User: What surface does this nanobody cover on its target, an RNA 2'-phosphotransferase from unclassified Chloroflexota?

Target: MENHETAQENTGLSPRLVKLSKFLSLLLYHRSARFPIPLDEEDYANLDQVLRILKGLPNFRWAGRGDVETVVNTQGRRRFEIDNEGIRIRALRGHETPDATED

Starting nanobody: QVQLVESGGGSVQAGGSLRLSCAASGYTFDINSMGWFRQAPGKEREGVAALEDVLDSTYYADSVKGRFTVSLDNAKNTVYLQMNSLKPEDTALYYCAAVRALINDPLSPGSYDYWGQGTQVTVSA

In silico complex, binder last:
């Protein structure tokens, strides 16, 4: 269940799911020295590896495949894509960032 | 692009307290690590305290543990440094820093991309 403010600005994600979305952006888009994760030639990471990283972090142990799928599918602007087989996930580049101040 | 503005510096007698604020503006969605650094005249900039938002982690230099507390107000994109039991050795220009990354060394200045202009803290004996 989402509140009105969250649904309009964050496409209905709860506060926990907003933080999960931020972590995924840091992991997959901005790259991470702390949690290096291989990307293939199409810039996808293995979704099971992402889930294992989350499971090892106390503040994300709650997050499973369904939570990641919710983040991917509920956003007002698409930030991530899961492939058709449900095996790989990637951050969408550049155009997913709606903020003009990034210039 | 992110701008950081520190405030709350000033002069205080030893044993006193100050609270520094650092307001972040611009595109802040994926700013994760924010930290406080200080530089006394003739010394290198050193890490004081830092936090990582998505990991709910805080870090402190040994010299300030138990006296300083870093915290974040996510709604205002503002990080705070509560400084208690201040000593003359704490006198320095205090900087706020931030980065869009999951970093290995939160108290290293080299880990950070965005910096404020600094706010002066002076502790007299």
């Amino acid at each position: 269940m989402e509140n009105h403010e969250t649904a309009q600005e964050n496409t209905g994600l709860s506060p926990r799911l907003v933080k999960l979305s931020k972590f995924l952006s840091l992991l997959l888009y901005h790259r991470s020295a702390r949690f290096p994760i291989p990307l293939d030639e199409e810039d996808y990471a293995n979704l099971d590896q992402v889930l294992r990283i989350l499971k090892g972090l106390p503040n994300f142990r709650w997050a499973g495949r369904g939570d990641v799928e919710t983040v991917v599918n509920t956003q007002g602007r698409r930030r991530f894509e899961i492939d058709n087989e449900g095996i790989r996930i990637r951050a969408l580049r550049g155009h997913e960032t709606p903020d003009a101040t990034e210039d | 692009q992110v701008q950081l503005v520190e405030s709350g510096g000033g002069s205080v007698q030893a044993g006193g307290s100050l609270r520094l604020s650092c307001a972040a503006s611009g595109y802040t969605f994926d700013i994760n690590s924010m930290g406080w650094f200080r530089q006394a005249p003739g010394k290198e900039r050193e890490g004081v305290a830092a936090l990582e938002d998505v990991l709910d982690s805080t870090y402190y230099a040994d010299s300030v543990k138990g006296r300083f507390t870093v915290s974040l107000d996510n709604a205002k994109n503002t990080v705070y440094l509560q400084m208690n039991s201040l000593k003359p050795e704490d006198t320095a220009l205090y900087y706020c820093a931030a980065v869009r990354a999951l970093i290995n060394d939160p108290l290293s200045p080299g880990s950070y991309d965005y910096w404020g202009q600094g706010t002066q803290v002076t502790v007299s004996a």

Expert: It covers a helix bearing Lys19, Lys22, Phe23 and Leu26, and neighbouring loops that include His30, Arg34, Phe35 and Phe60, so positive charges sit beside hydrophobic side chains. Numbering is sequential along each chain. All structures and outcomes here are computed predictions, not measurements.

User: Is the E52W mutant better, worse or tied?

Expert: Far worse, by prediction. Glu52 in the binder's CDR2 forms a salt bridge with target Arg34, while the mutant yields no reliable pose. The bulky, uncharged ring may not fit there.

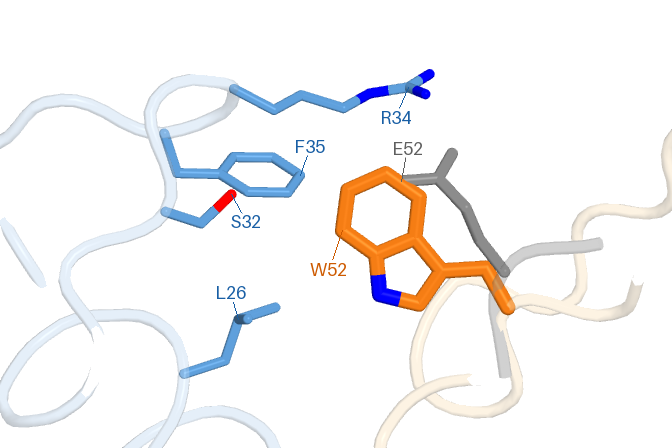
E52W beside target Leu26, Ser32, Arg34 and Phe35, with the old side chain gray, the new one orange and target residues blue. These views use one predicted model apiece and draw its polar contacts as dashes; only those that persist from model to model count as bonds in the text.

User: Would F29Q with R100K strengthen the grip?

Expert: Yes, predicted binding strengthens, and both substitutions carry forward. In CDR1, Phe29 rests against target Lys22 and Arg79, which Gln29 only grazes. In CDR3, Lys100 keeps arginine's contact with target His30 and adds a salt bridge to Glu96. Binder Asp30 also gains a hydrogen bond to target Ser25 and a salt bridge to Arg79. These polar links may explain the gain, though neither substitution can be credited alone.

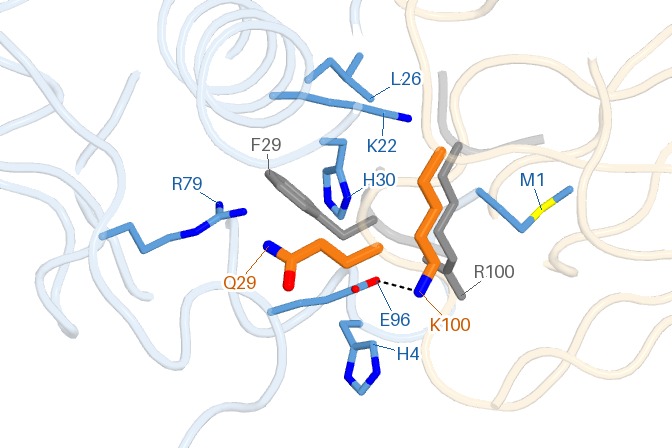
F29Q and R100K with target residues including Lys22, His30, Arg79 and Glu96.

User: How does E52D alter the interaction?

Expert: The modelled interaction is greatly diminished. The shorter Asp52 still pairs with target Arg34, but the binder shifts, and its Asp30 loses target Ser25 and His30. Keeping that bridge may come at CDR1's expense.

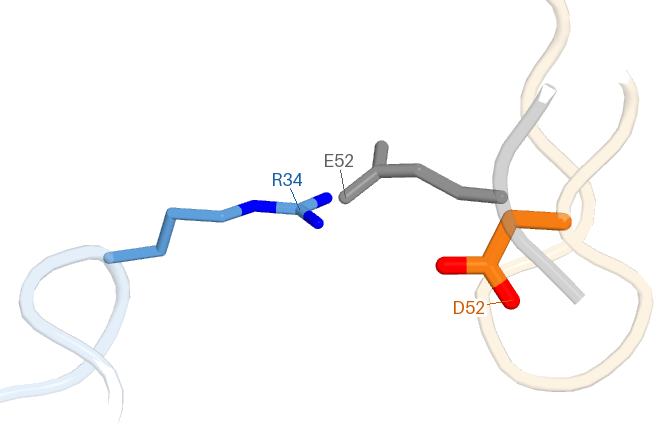
E52D with target Arg34.

User: In what direction, if any, would E52Q with D56N move binding?

Expert: Sharply downward in the prediction. These CDR2 acids pair with target Arg34 and Lys19 respectively, and with neutral amides no dependable pose emerges. Lost charge attraction is a plausible cause, but the two effects cannot be separated.

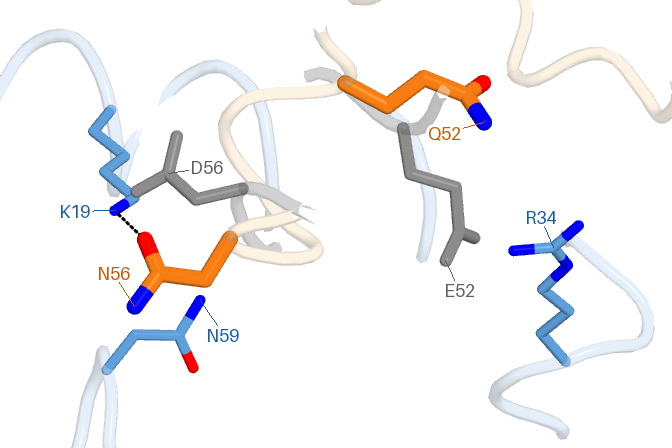
E52Q and D56N with target Lys19, Arg34 and Asn59.

User: Is V54Y favourable for binding?

Expert: No, it is predicted to be highly unfavourable. Val54 in CDR2 nestles among target Lys19, Lys22, Phe23, Leu26 and Phe60, with a backbone hydrogen bond to Asn59. The mutant cannot be placed with confidence, probably because tyrosine overfills that pocket.

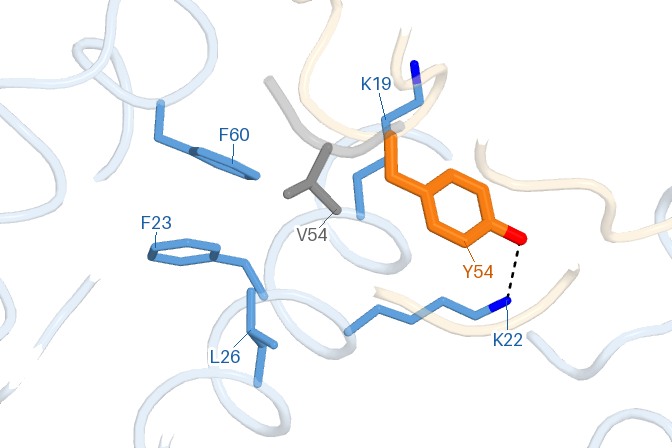
V54Y with target Lys19, Lys22, Phe23, Leu26 and Phe60.

User: How would you tag A101L: better, worse or tie?

Expert: Worse than the best design so far, as computed. Ala101 in CDR3 lies against target Arg31, whereas leucine meets His30. The binder shifts and its Asp30 loses target Ser25 and His30, suggesting that the added bulk displaces CDR1, a cost that new contacts elsewhere do not repay.

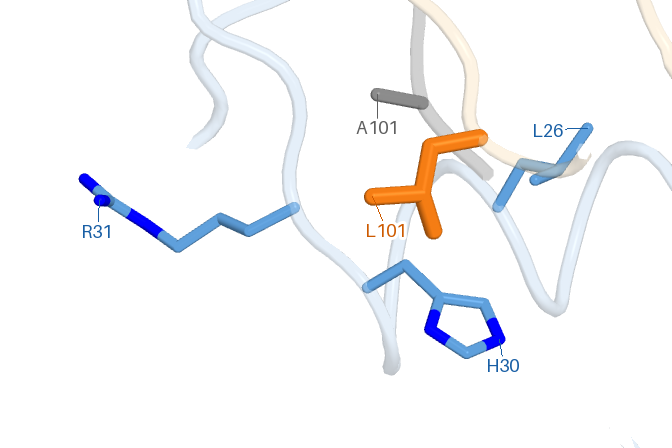
A101L with target Leu26, His30 and Arg31.

User: Would I31P with D113S tighten the binder's hold?

Expert: No, the predicted hold weakens. Ile31 in CDR1 makes a backbone hydrogen bond to target Lys22, which proline merely brushes. Asp113 in CDR3 forms a salt bridge with target Arg31, while serine finds no lasting partner. The pose also moves, separating binder Asp30 from target Ser25 and His30. Either substitution could be responsible.

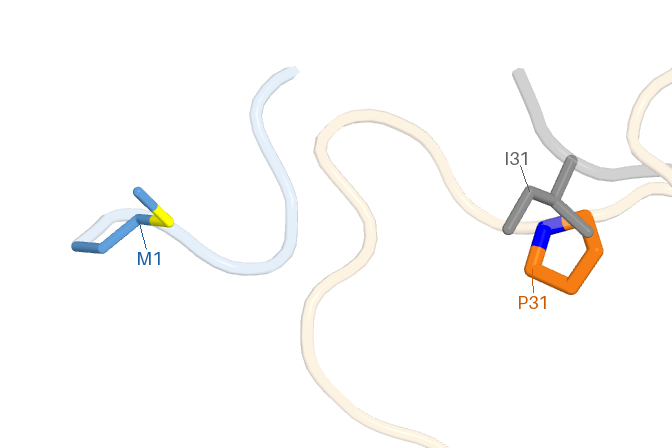
I31P with target Met1.

User: State how I31H alters the interaction.

Expert: It is diminished in the model. Binder His31 loses the backbone bond to target Lys22 and makes no stable contact, while the binder shifts and its Asp30 again lets go of Ser25 and His30. Isoleucine may help shape CDR1, even though its bond uses the backbone.

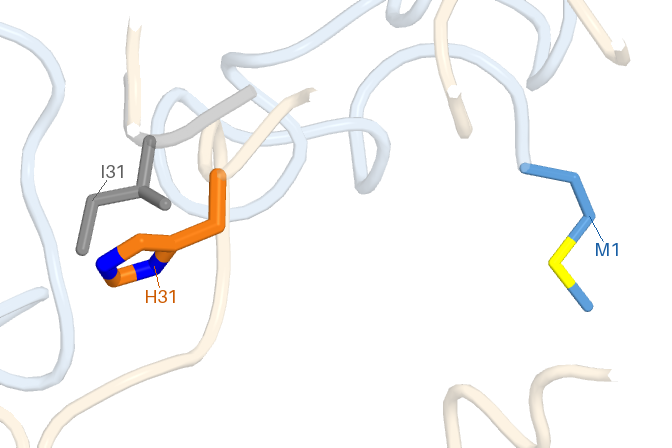
I31H with target Met1.

User: Which way would L55F move binding?

Expert: Predicted binding stays about level, so leucine remains. Leu55 in CDR2 touches target Leu57 and has a backbone hydrogen bond to Asn59. Phenylalanine keeps both and reaches target Phe23, Phe35 and Phe60. However, binder Val54 loses its bond to Asn59 and binder Asn104 leaves target Ala33, perhaps cancelling the benefit of aromatic packing.

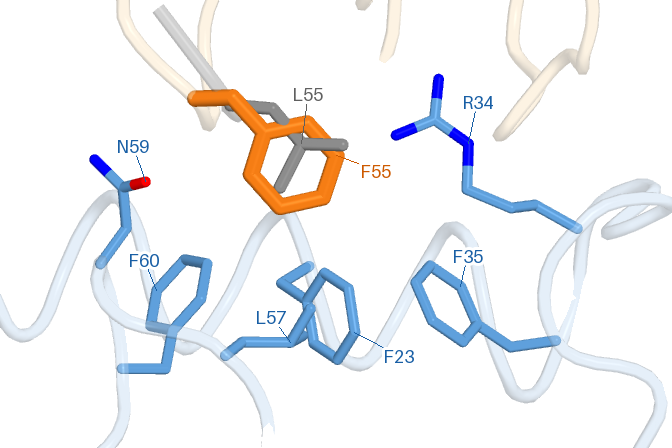
L55F with target Phe23, Arg34, Phe35, Leu57, Asn59 and Phe60.

User: Is G26A with L55Y a favourable change?

Expert: No, the prediction is strongly unfavourable, with no trustworthy pose. Gly26 in CDR1 has no steady target contact, but alanine could restrict the loop's shape. Tyrosine at binder position 55 could push a hydroxyl into the hydrophobic patch around target Leu57. Neither explanation is isolated.

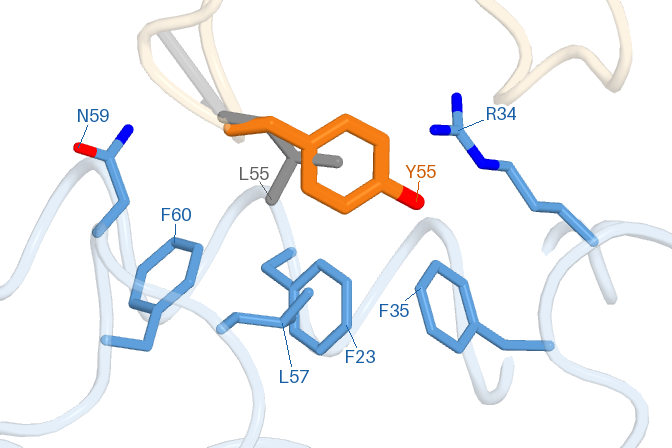
L55Y with target Phe23, Arg34, Phe35, Leu57, Asn59 and Phe60.

User: Better, worse or tie for T28L with L102V?

Expert: Predicted to be far worse. Leu102 in CDR3 fits against target Phe23, Leu26, Leu27, Ser32 and Phe35, and its backbone bonds to those of Arg31, Ala33 and Arg34. Valine retains only a bond to Arg34. In CDR1, Leu28 reaches target Met1 where threonine has no steady partner, and Asp30 loses Ser25 and His30. Valine's shorter reach looks costly, though T28L may contribute.

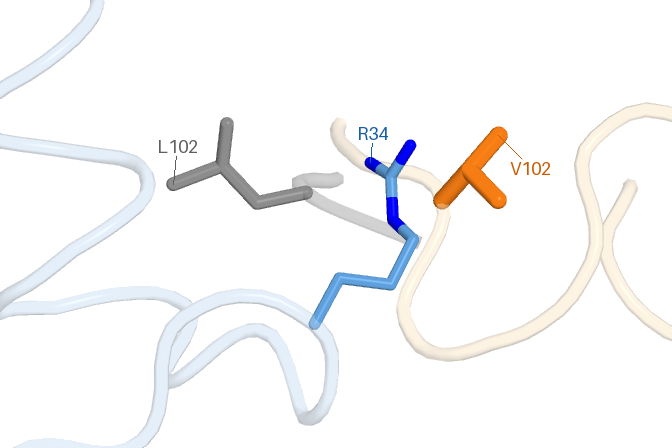
L102V with target Arg34, the old binder laid onto the new pose.

User: Would S111N strengthen the grip?

Expert: Yes, computed binding strengthens, and S111N joins the best design so far. Serine and asparagine at this CDR3 position both only skim target Arg31, so the contacts do not explain the gain.

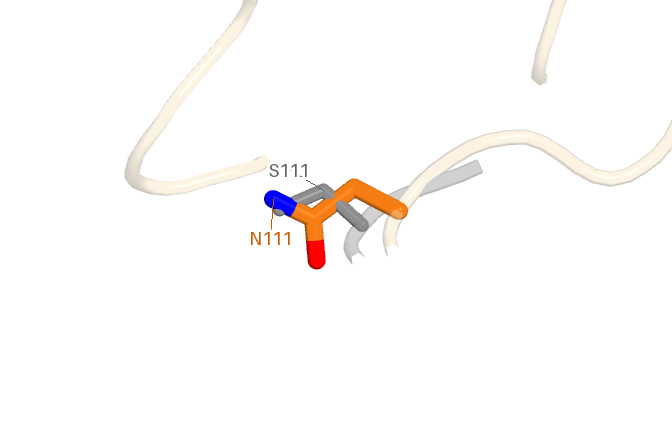
S111N, with no target residue close enough to draw.

User: How does T28S with V54I alter the interaction?

Expert: It is expected to be greatly diminished. Neither threonine nor serine at binder position 28 holds the target, and Ile54 keeps valine's partners. Yet binder Asp30 loses target His30 and Arg79. Extra bulk in the pocket might tilt the binder, or Ser28 might alter CDR1.

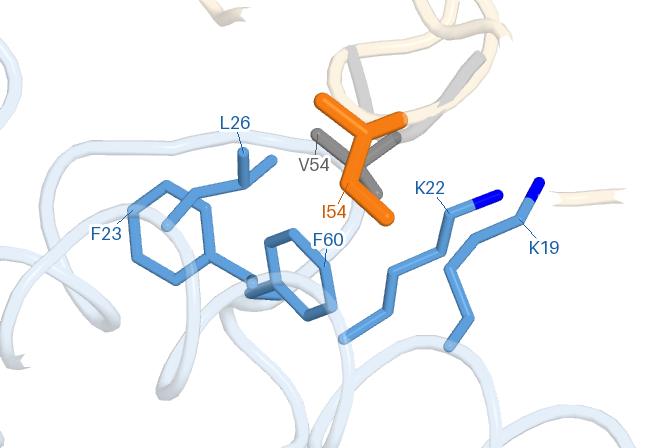
V54I with target Lys19, Lys22, Phe23, Leu26 and Phe60.

User: In what direction would E52D move binding on the best design so far?

Expert: Upward in this prediction, and it is kept. Asp52 gives up glutamate's salt bridge to target Arg34, binder Ile103 loses its backbone bond to that residue, and binder Leu55 gains target Phe35. The earlier E52D mutant differs only in lacking S111N, so the effect appears to depend on background. Here binder Asp30 keeps its partners, though the contacts do not reveal how Asn111 matters.

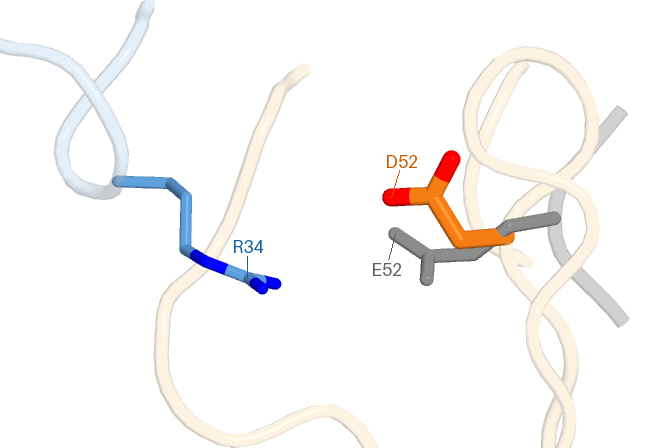
E52D with target Arg34.

User: Could you say whether D56Q is favourable?

Expert: It is very unfavourable, as modelled. Binder Asp56 pairs with target Lys19, and the longer, neutral glutamine gives no convincing pose. This suggests that the negative charge matters, consistent with the mutant containing D56N.

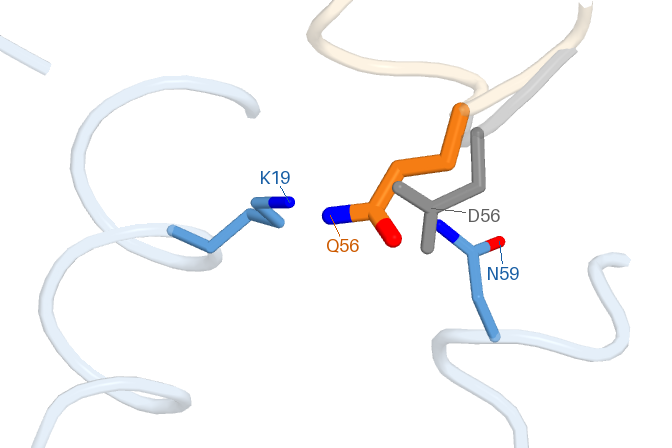
D56Q with target Lys19 and Asn59, the mutant laid onto the earlier design's pose.

User: Tag I31R as better, worse or tie.

Expert: Far worse, by prediction. Binder Ile31 has its backbone bond to target Lys22, but with arginine no reliable complex emerges. As with histidine, CDR1 may lose its shape, and target Lys22 and Arg79 may also repel the added positive charge.

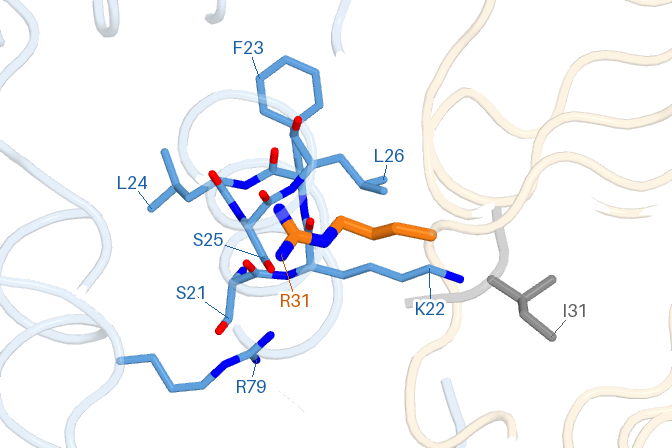
I31R with target residues including Lys22, Ser25, Leu26 and Arg79, the mutant laid onto the earlier design's pose.

User: Which design is best overall?

Expert: The one carrying F29Q, E52D, R100K and S111N. It is predicted to bind far better than the start, with a confidently modelled interface.

Its sequence: QVQLVESGGGSVQAGGSLRLSCAASGYTQDINSMGWFRQAPGKEREGVAALDDVLDSTYYADSVKGRFTVSLDNAKNTVYLQMNSLKPEDTALYYCAAVKALINDPLSPGNYDYWGQGTQVTVSA

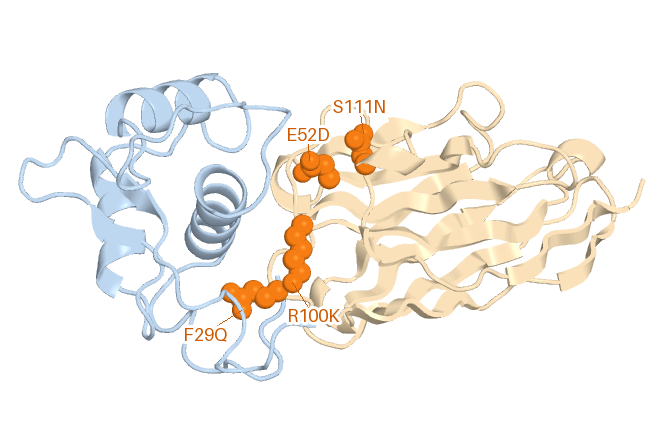
The whole final complex, with the target pale blue, the binder pale orange and side chains that differ from the start as orange spheres.

User: What does this target want from a binder?

Expert: The predictions favour acids facing its positive charges: binder Asp53 at target Lys19 and Lys22, Asp56 at Lys19, Asp113 at Arg31, and Asp30 at Arg79. Asp30 also bonds to target Ser25 and His30, and every mutant seen to lose its His30 contact fares worse.

They favour closely fitted hydrophobic side chains against the helix, namely binder Val54 and Leu102, with leucine or phenylalanine at 55, a small alanine at 101 and isoleucine at 31. Gln29 and Lys100 are favoured as a pair, with the lysine reaching target Glu96. Asn111 helps for unclear reasons, and Asp52 is favoured only alongside it.

They argue against large rings at binder positions 52 and 54, neutralising Asp56, replacing Ile31 and, less certainly, shortening Leu102. Extra contacts alone do not ensure better predicted binding, especially when they come at the cost of Asp30's hold.